User: My target is a DUF2147 domain-containing protein from Bacteroidota, possibly just one domain of it.

Target sequence: MKTRIFLGALLFLGLLWNIASGQTRTGDEIVGTWTMETGESKIRVYKQNGAFFGKMVWSKDMYEADGKTSRKDINNANVNLRDRFLKDLTILEHFRFDKDEWSDGRIYDIKSGKTYSCTIKLKNPDVMLVRGYIGISLLGKTVSFNRVK

Starting minibinder, 73 residues: MLDELLKRFYKAYAELYGDLGEEETIDPAELSEEQLEEDIKNLEKFAKAHPEHAEIANELIEILEEYKEKKEQ

Modelled complex:
């Protein structure tokens, strides 16, 4: 009597997933949704024009007290950017995949208002290590993200 | 020795370009060959741009070259 619509909607998402997670050397395996290990943020990683990007789909302090109005990027060092909303803010930019790394990228930290050089590695298919650094990668901070299944 | 060099480099770099607020170092053995090559390149650029800090940068380059050689074997 009524179960047909149920299956159709869910299957579309699964189909694209299998293609992206295959034996690819294009780096597409980081595409998806990821939650910071500390639970403080959630990002959507996507590919655009041959590069990888990440937008902040949720963060601990993203919303005003009404739980609905996104807060703004008030800590940005560039005063002209402080009016941008935190919801869907691009925080990972222009990563290039080569061999086993996503490199040459940038990460924006909404708390400090600063942008850093960044590399990404996968510890395994479900754990992404995002390392922001100053000057050289030896001097940095690594944040772990878990894939949202 | 490496830790002290990294602290001195970080201090010099942060005075010129700002800091992370909190930083951590990692063992160069954990870096990929590509990360080591990029770090060496960035140290070379830093030494050229800031001759007063070139000695620290060059010492770090020598150490990182040794780690890079080990990975090639």

Where does the binder sit?

Advisor: It wraps around the target's largely hydrophobic I134 to G140 loop and reaches neighbouring strands bearing E101, R131 and K141. Residues numbered above 73 are the target's, and the rest are the binder's. Every structure and outcome here is a computed prediction, with no lab measurement behind it. Each mutant is built on and compared with the baseline, the best design so far.

User: E23, in the binder's long loop, grazes G140. Determine whether predicted binding rises after E23->Q.

Advisor: No, it stays about flat. Q23 hydrogen bonds to the G140 backbone, but L20 loses contact with Y116 and G140, perhaps cancelling the gain. The baseline stands.

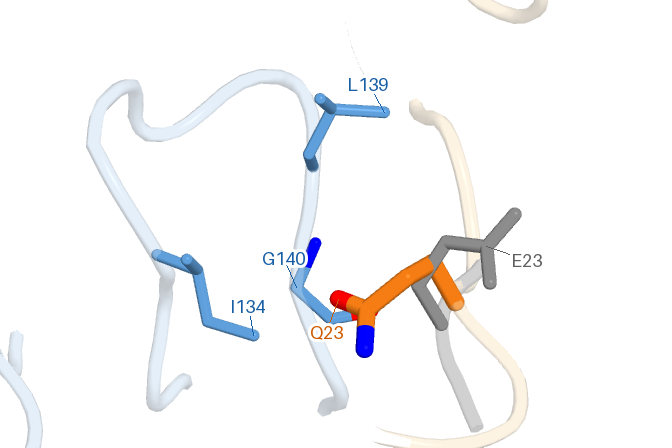
E23->Q near target I134, L139 and G140, with the old side chain gray, the new one orange and target residues blue. In every panel, a dashed line is a polar contact in that particular model; the text goes by what most predictions agree on, which may be fewer bonds.

User: Y10 in helix 1 packs on L139. Weaker or stronger: the binder with Y10->A?

Advisor: Much stronger, by prediction, and this becomes the baseline. Alanine still reaches L139. The ring may have crowded the interface, though the contacts alone don't explain so large a gain.

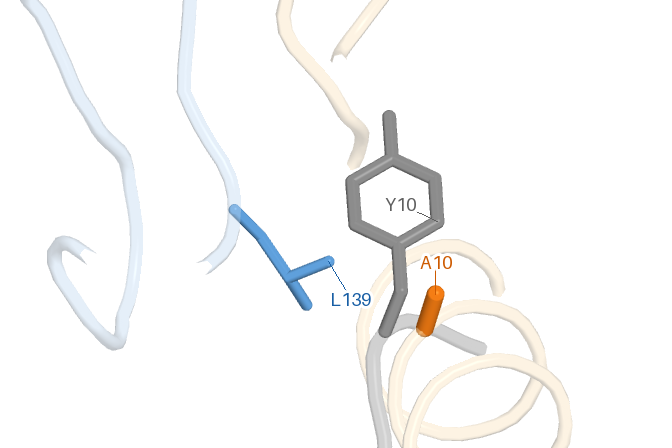
Y10->A beside target L139.

User: L6 in helix 1 and P28 in the loop both rest against L138. Is modelled binding worse or better with L6->V/P28->A?

Advisor: Worse, so neither is kept. V6 touches L139 instead, and A28 hardly reaches L138. Smaller side chains probably leave that leucine less covered, but their effects can't be separated.

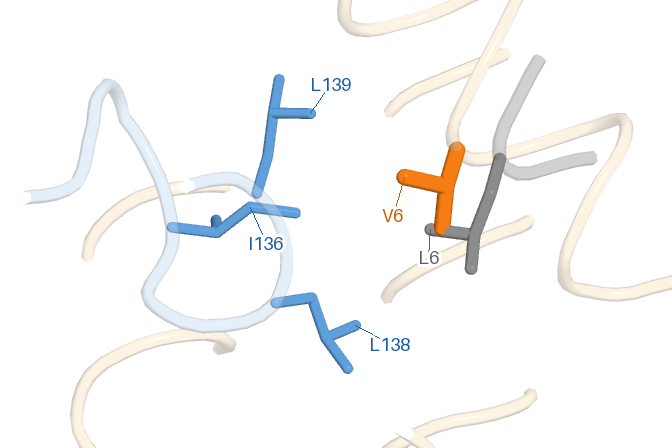
L6->V with target I136, L138 and L139.

User: Loop residue L20 contacts Y116, Y133, I134 and G140, while E65 in helix 3 has no lasting target contact. Is this binder improved by L20->P/E65->K?

Advisor: It appears not; predicted binding worsens sharply. Of those partners P20 keeps only I134, and K65 stays clear of the target. Lost leucine packing and a constrained backbone are plausible causes, though the charge reversal could contribute.

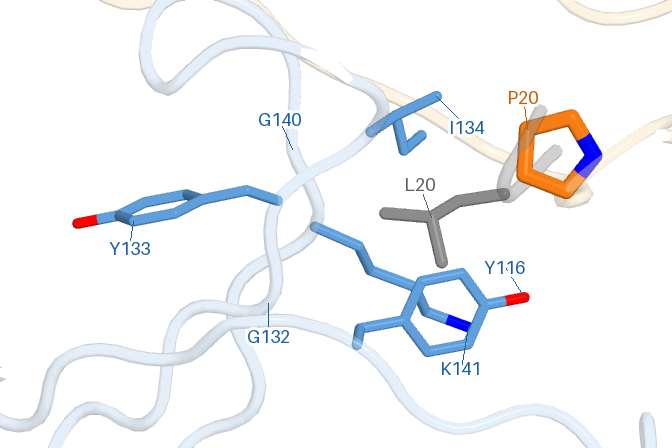
L20->P with target Y116, G132, Y133, I134, G140 and K141.

User: A10 touches L139. D39 in helix 2 packs on I136 and S137, and hydrogen bonds to the S137 side chain and the backbone of S137 and L138. Is it true that A10->Y/D39->Y would leave binding unaffected?

Advisor: No, predicted binding would drop steeply, with no reliable placement of the binder. This reverses a helpful mutation and removes a hydrogen-bonding carboxylate, so either could be responsible.

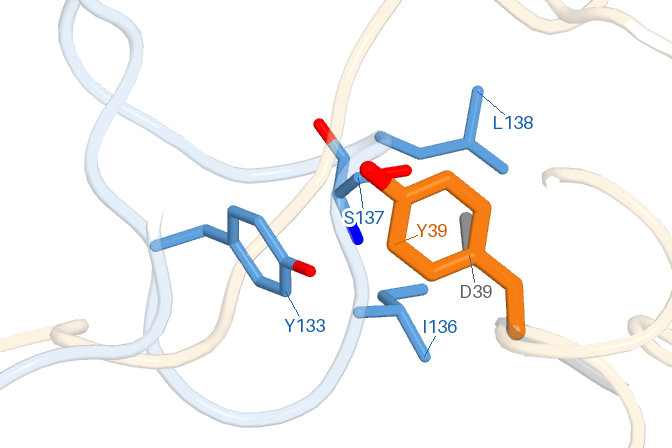
D39->Y laid onto the earlier design's pose, with target Y133, I136, S137 and L138.

User: Is the D39->Y mutant alone, changing that same partner of I136, S137 and L138, predicted to bind more strongly?

Advisor: No, far more weakly, again without a trustworthy pose. This mutation is enough by itself. A compact carboxylate can accept several hydrogen bonds from a loop, an arrangement bulky tyrosine probably cannot reproduce. D39 stays.

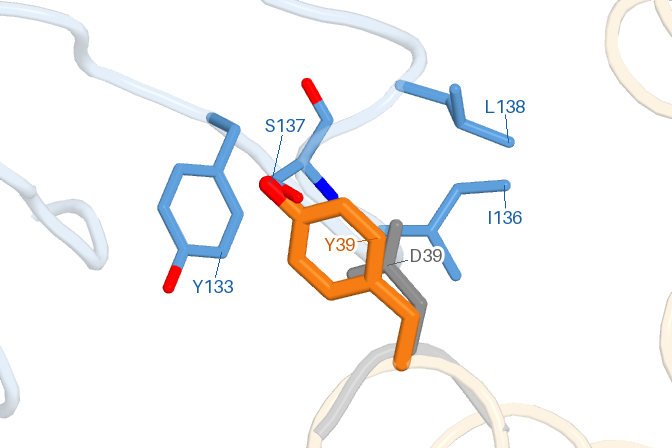
D39->Y alone, overlaid on the earlier design's pose beside target Y133, I136, S137 and L138.

User: F9 in helix 1 lies against I136 and L139. Determine whether computed binding rises after F9->L.

Advisor: Yes, it rises, and L9 joins the baseline. Leucine keeps both partners, while Y13 gains contact with L139, Y17 with I134 and L20 with K141. Shedding the ring may let the helix settle more snugly.

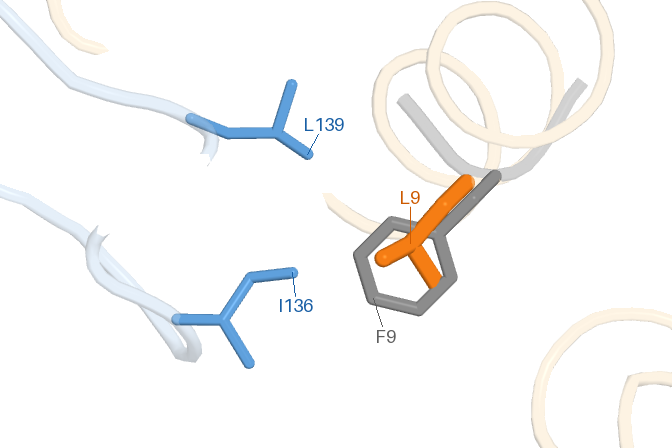
F9->L against target I136 and L139.

User: L9 now covers I136 and L139, and loop residue D19 brushes I134. Weaker or stronger: the binder with L9->V/D19->L?

Advisor: Much weaker in the prediction, so the baseline holds. V9 loses I136 and scarcely meets L139, while L19 still only brushes I134. Valine may be too short, although the mutation at 19 could share the blame.

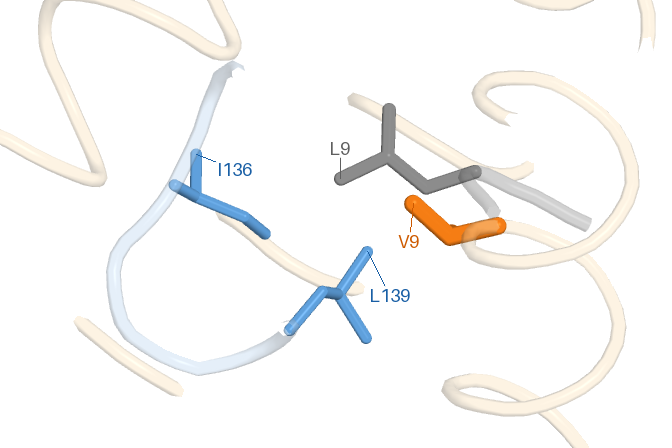
L9->V near target I136 and L139.

User: I26 in the loop packs on R131 and L138, and forms a backbone hydrogen bond with L138. Is predicted binding worse or better with I26->V?

Advisor: Neither; it is about unchanged, and I26 remains. Valine loses R131 but preserves both interactions with L138, suggesting that the extra methyl group matters little.

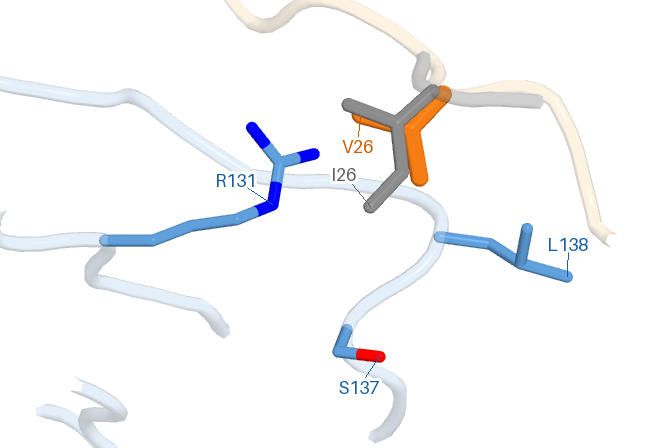
I26->V with target R131, S137 and L138.

User: N42 in helix 2 hydrogen bonds to the G135 backbone. Is this binder improved by N42->Y?

Advisor: It appears not; modelled binding worsens. Tyrosine packs on G135 and I136 but gives up the hydrogen bond, and Y13, Y17 and L20 each lose a contact. The exposed backbone seems better served by a small polar partner.

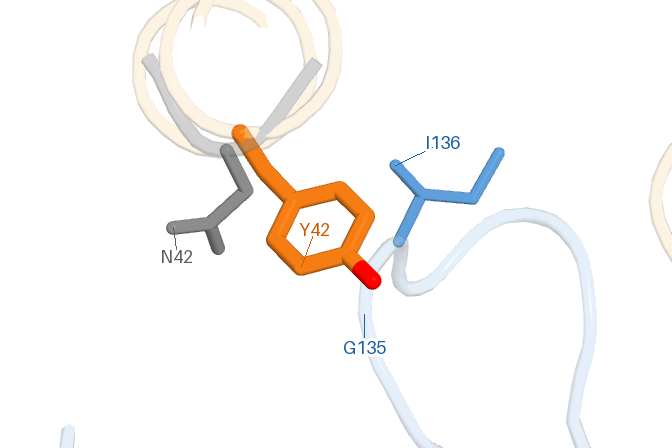
N42->Y beside target G135 and I136.

User: Y13 in helix 1 sits on I134, G135 and L139. Is it true that Y13->N would leave binding unaffected?

Advisor: Yes, essentially unaffected by prediction, so the baseline is unchanged. N13 hydrogen bonds to the I134 backbone, possibly offsetting packing lost here and at L6 and L9. The ring looks dispensable.

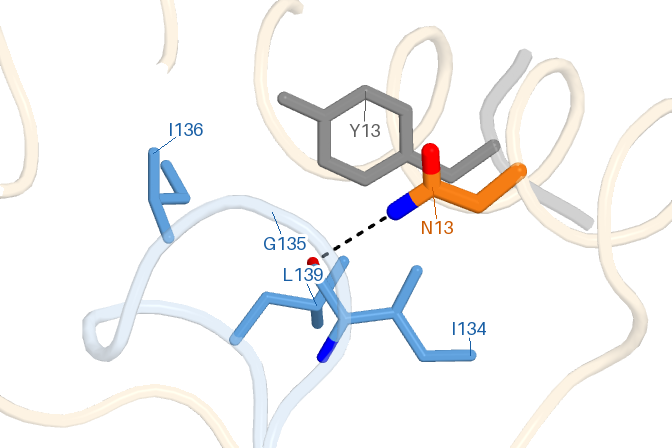
Y13->N with target I134, G135, I136 and L139.

User: P28 rests on L138. Is the P28->D mutant predicted to bind more strongly?

Advisor: No, it appears to bind far more weakly, and no dependable complex emerges. A charge probably suits that hydrophobic neighbour poorly, and losing proline may loosen the binder's loop.

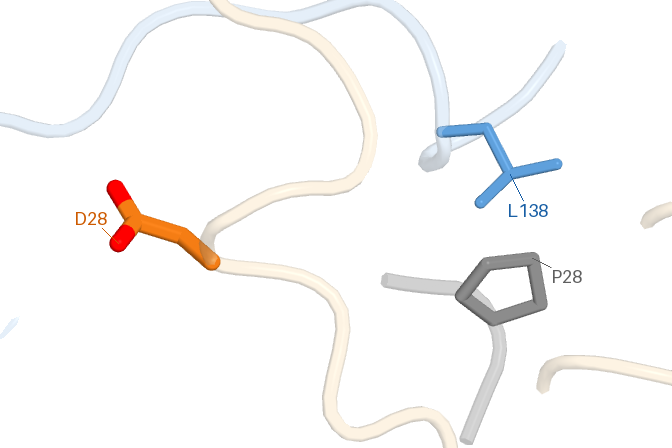
P28->D laid onto the earlier design's pose, beside target L138.

User: L6 touches L138 and L139, while Q35 in helix 2 hydrogen bonds to T119 and S137. Determine whether predicted binding rises after L6->W/Q35->G.

Advisor: No, it falls a long way. W6 retains only L138, and G35 merely skims E101. Tryptophan may fit badly, and glycine removes a side chain and can destabilize a helix. Neither is singled out or kept.

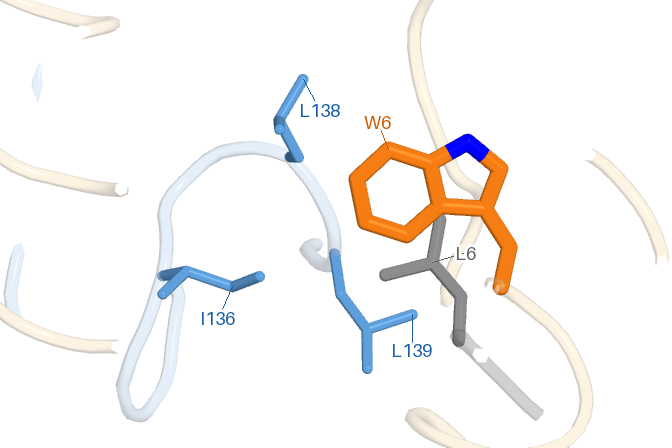
L6->W near target I136, L138 and L139.

User: E30 in the loop hydrogen bonds to K121 through its own backbone. Weaker or stronger: the binder with E30->G?

Advisor: Neither, according to the prediction. Glycine makes the same bond, so the side chain probably adds little. The baseline keeps E30.

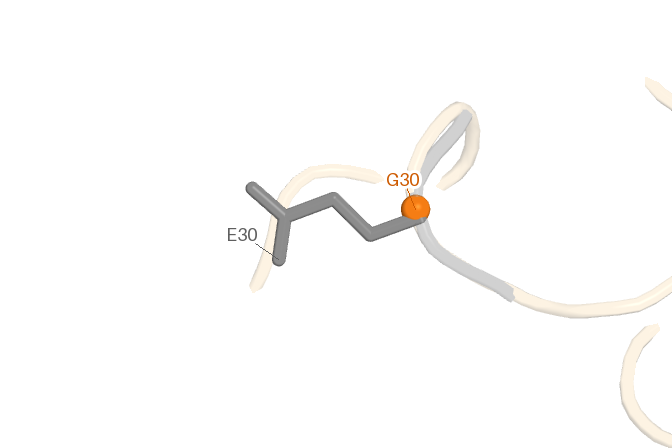
E30->G, with no target residue close enough to be drawn.

User: A10 meets L139, and D39 has its hydrogen bonds to S137 and L138. Is computed binding worse or better with A10->N/D39->E?

Advisor: Far worse, and both are dropped. The new residues keep their predecessors' contacts, though L6, L20 and E23 each lose one. Extra length at 39 or polarity beside L139 might disturb the fit, but the contacts don't settle which.

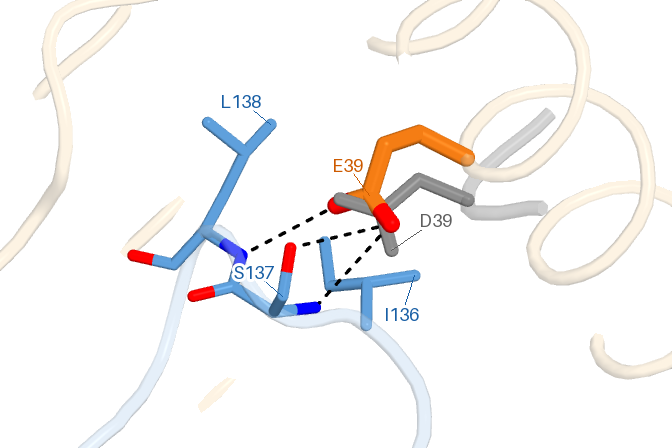
D39->E with target I136, S137 and L138.

User: E23 now packs on G140, and Q35 bonds to T119 and S137. Is this binder improved by E23->Q/Q35->L?

Advisor: It appears so; predicted binding improves, and both enter the baseline. Q23 lightly touches L139 and G140, and L35 packs on E101. New hydrogen bonds link Y17's backbone to K114 and E38 to Y133. E23->Q was neutral on the starting design, which hints at helix-friendly leucine as the cause without proving it.

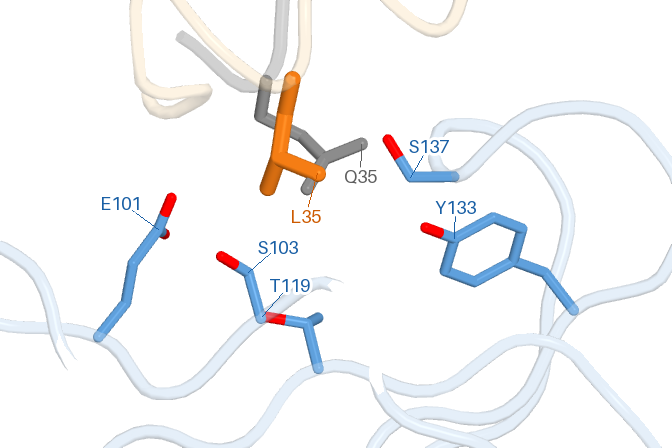
Q35->L among target E101, S103, T119, Y133 and S137.

User: Loop residue E24 forms a salt bridge with R131 and hydrogen bonds with R131, G140 and T142. D39 still holds S137 and L138. Is it true that E24->S/D39->Y would leave binding unaffected?

Advisor: No, predicted binding would fall drastically, leaving the pose uncertain. Serine cannot form the salt bridge, but D39->Y was already this damaging alone, so E24's importance remains unclear. The baseline stands.

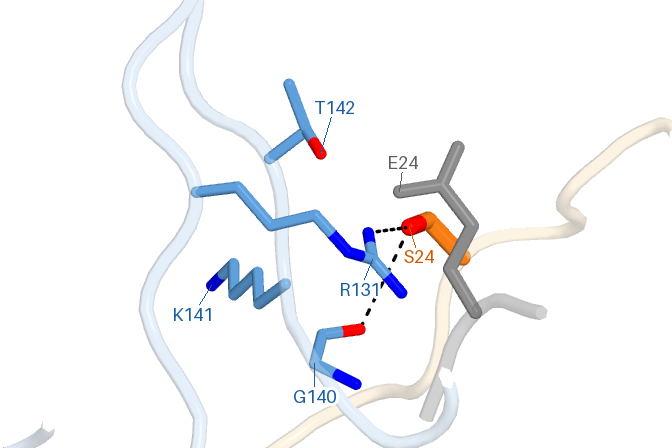
E24->S with target R131, G140, K141 and T142.

User: Y13 currently packs on G135 and L139. E34 in helix 2 forms a salt bridge with R96 but lies near the acidic D98, E101 and D104. Is the Y13->E/E34->H mutant predicted to bind more strongly?

Advisor: Yes, it appears to bind more strongly, and it becomes the baseline. E13 packs on I134, H34 hydrogen bonds to S103 and D104, and L35 gains T119. Relief of charge repulsion may outweigh the lost salt bridge, although neither mutation is isolated.

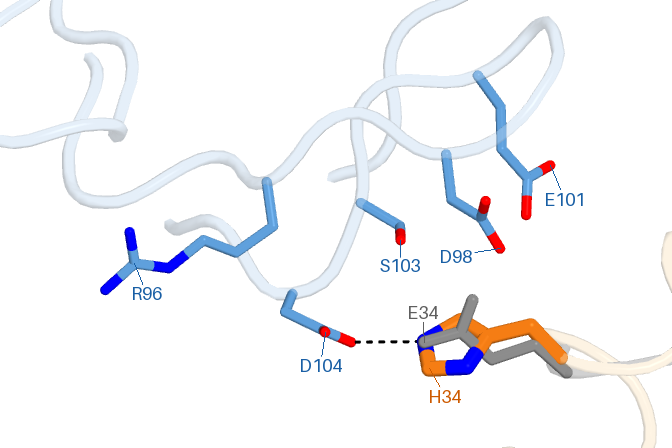
E34->H near target R96, D98, E101, S103 and D104.

User: Which design is best overall, and what does this target want?

Advisor: The best carries F9->L/Y10->A/Y13->E/E23->Q/E34->H/Q35->L. It has a confidently modelled interface and is predicted to bind far better than the start.

Final sequence: MLDELLKRLAKAEAELYGDLGEQETIDPAELSEHLLEEDIKNLEKFAKAHPEHAEIANELIEILEEYKEKKEQ

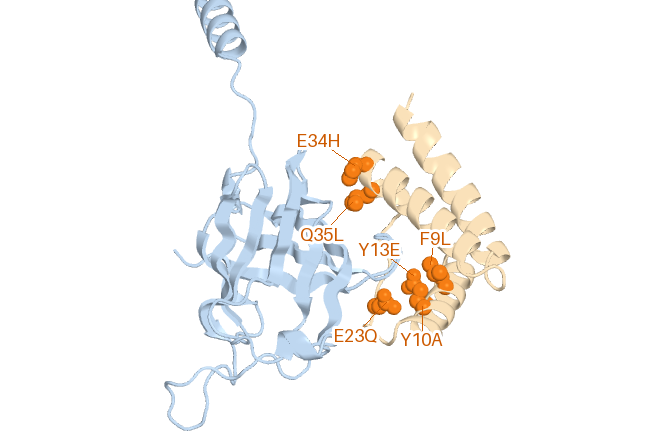
The final complex, with the target pale blue, the binder pale orange and side chains that differ from the start as orange spheres.

The predictions favor moderately sized hydrophobic side chains around the target's loop: leucine at 9 against I136 and L139, small alanine at 10, and proline at 28 on L138. Leucines at 6 and 20 also look worth keeping, though they change only in paired mutants.

For that loop's backbone, they favor aspartate at 39 and asparagine at 42. E24 pairs with R131 in the final model, but its contribution is not isolated. Leucine at 35 and histidine at 34, beside the acidic patch, each belong to a favorable pair. Positions 13, 23, 26 and 30 tolerate the single mutations tried.

The predictions argue against aromatic bulk at 9, 10, 39 and 42, and against an acidic residue at 28.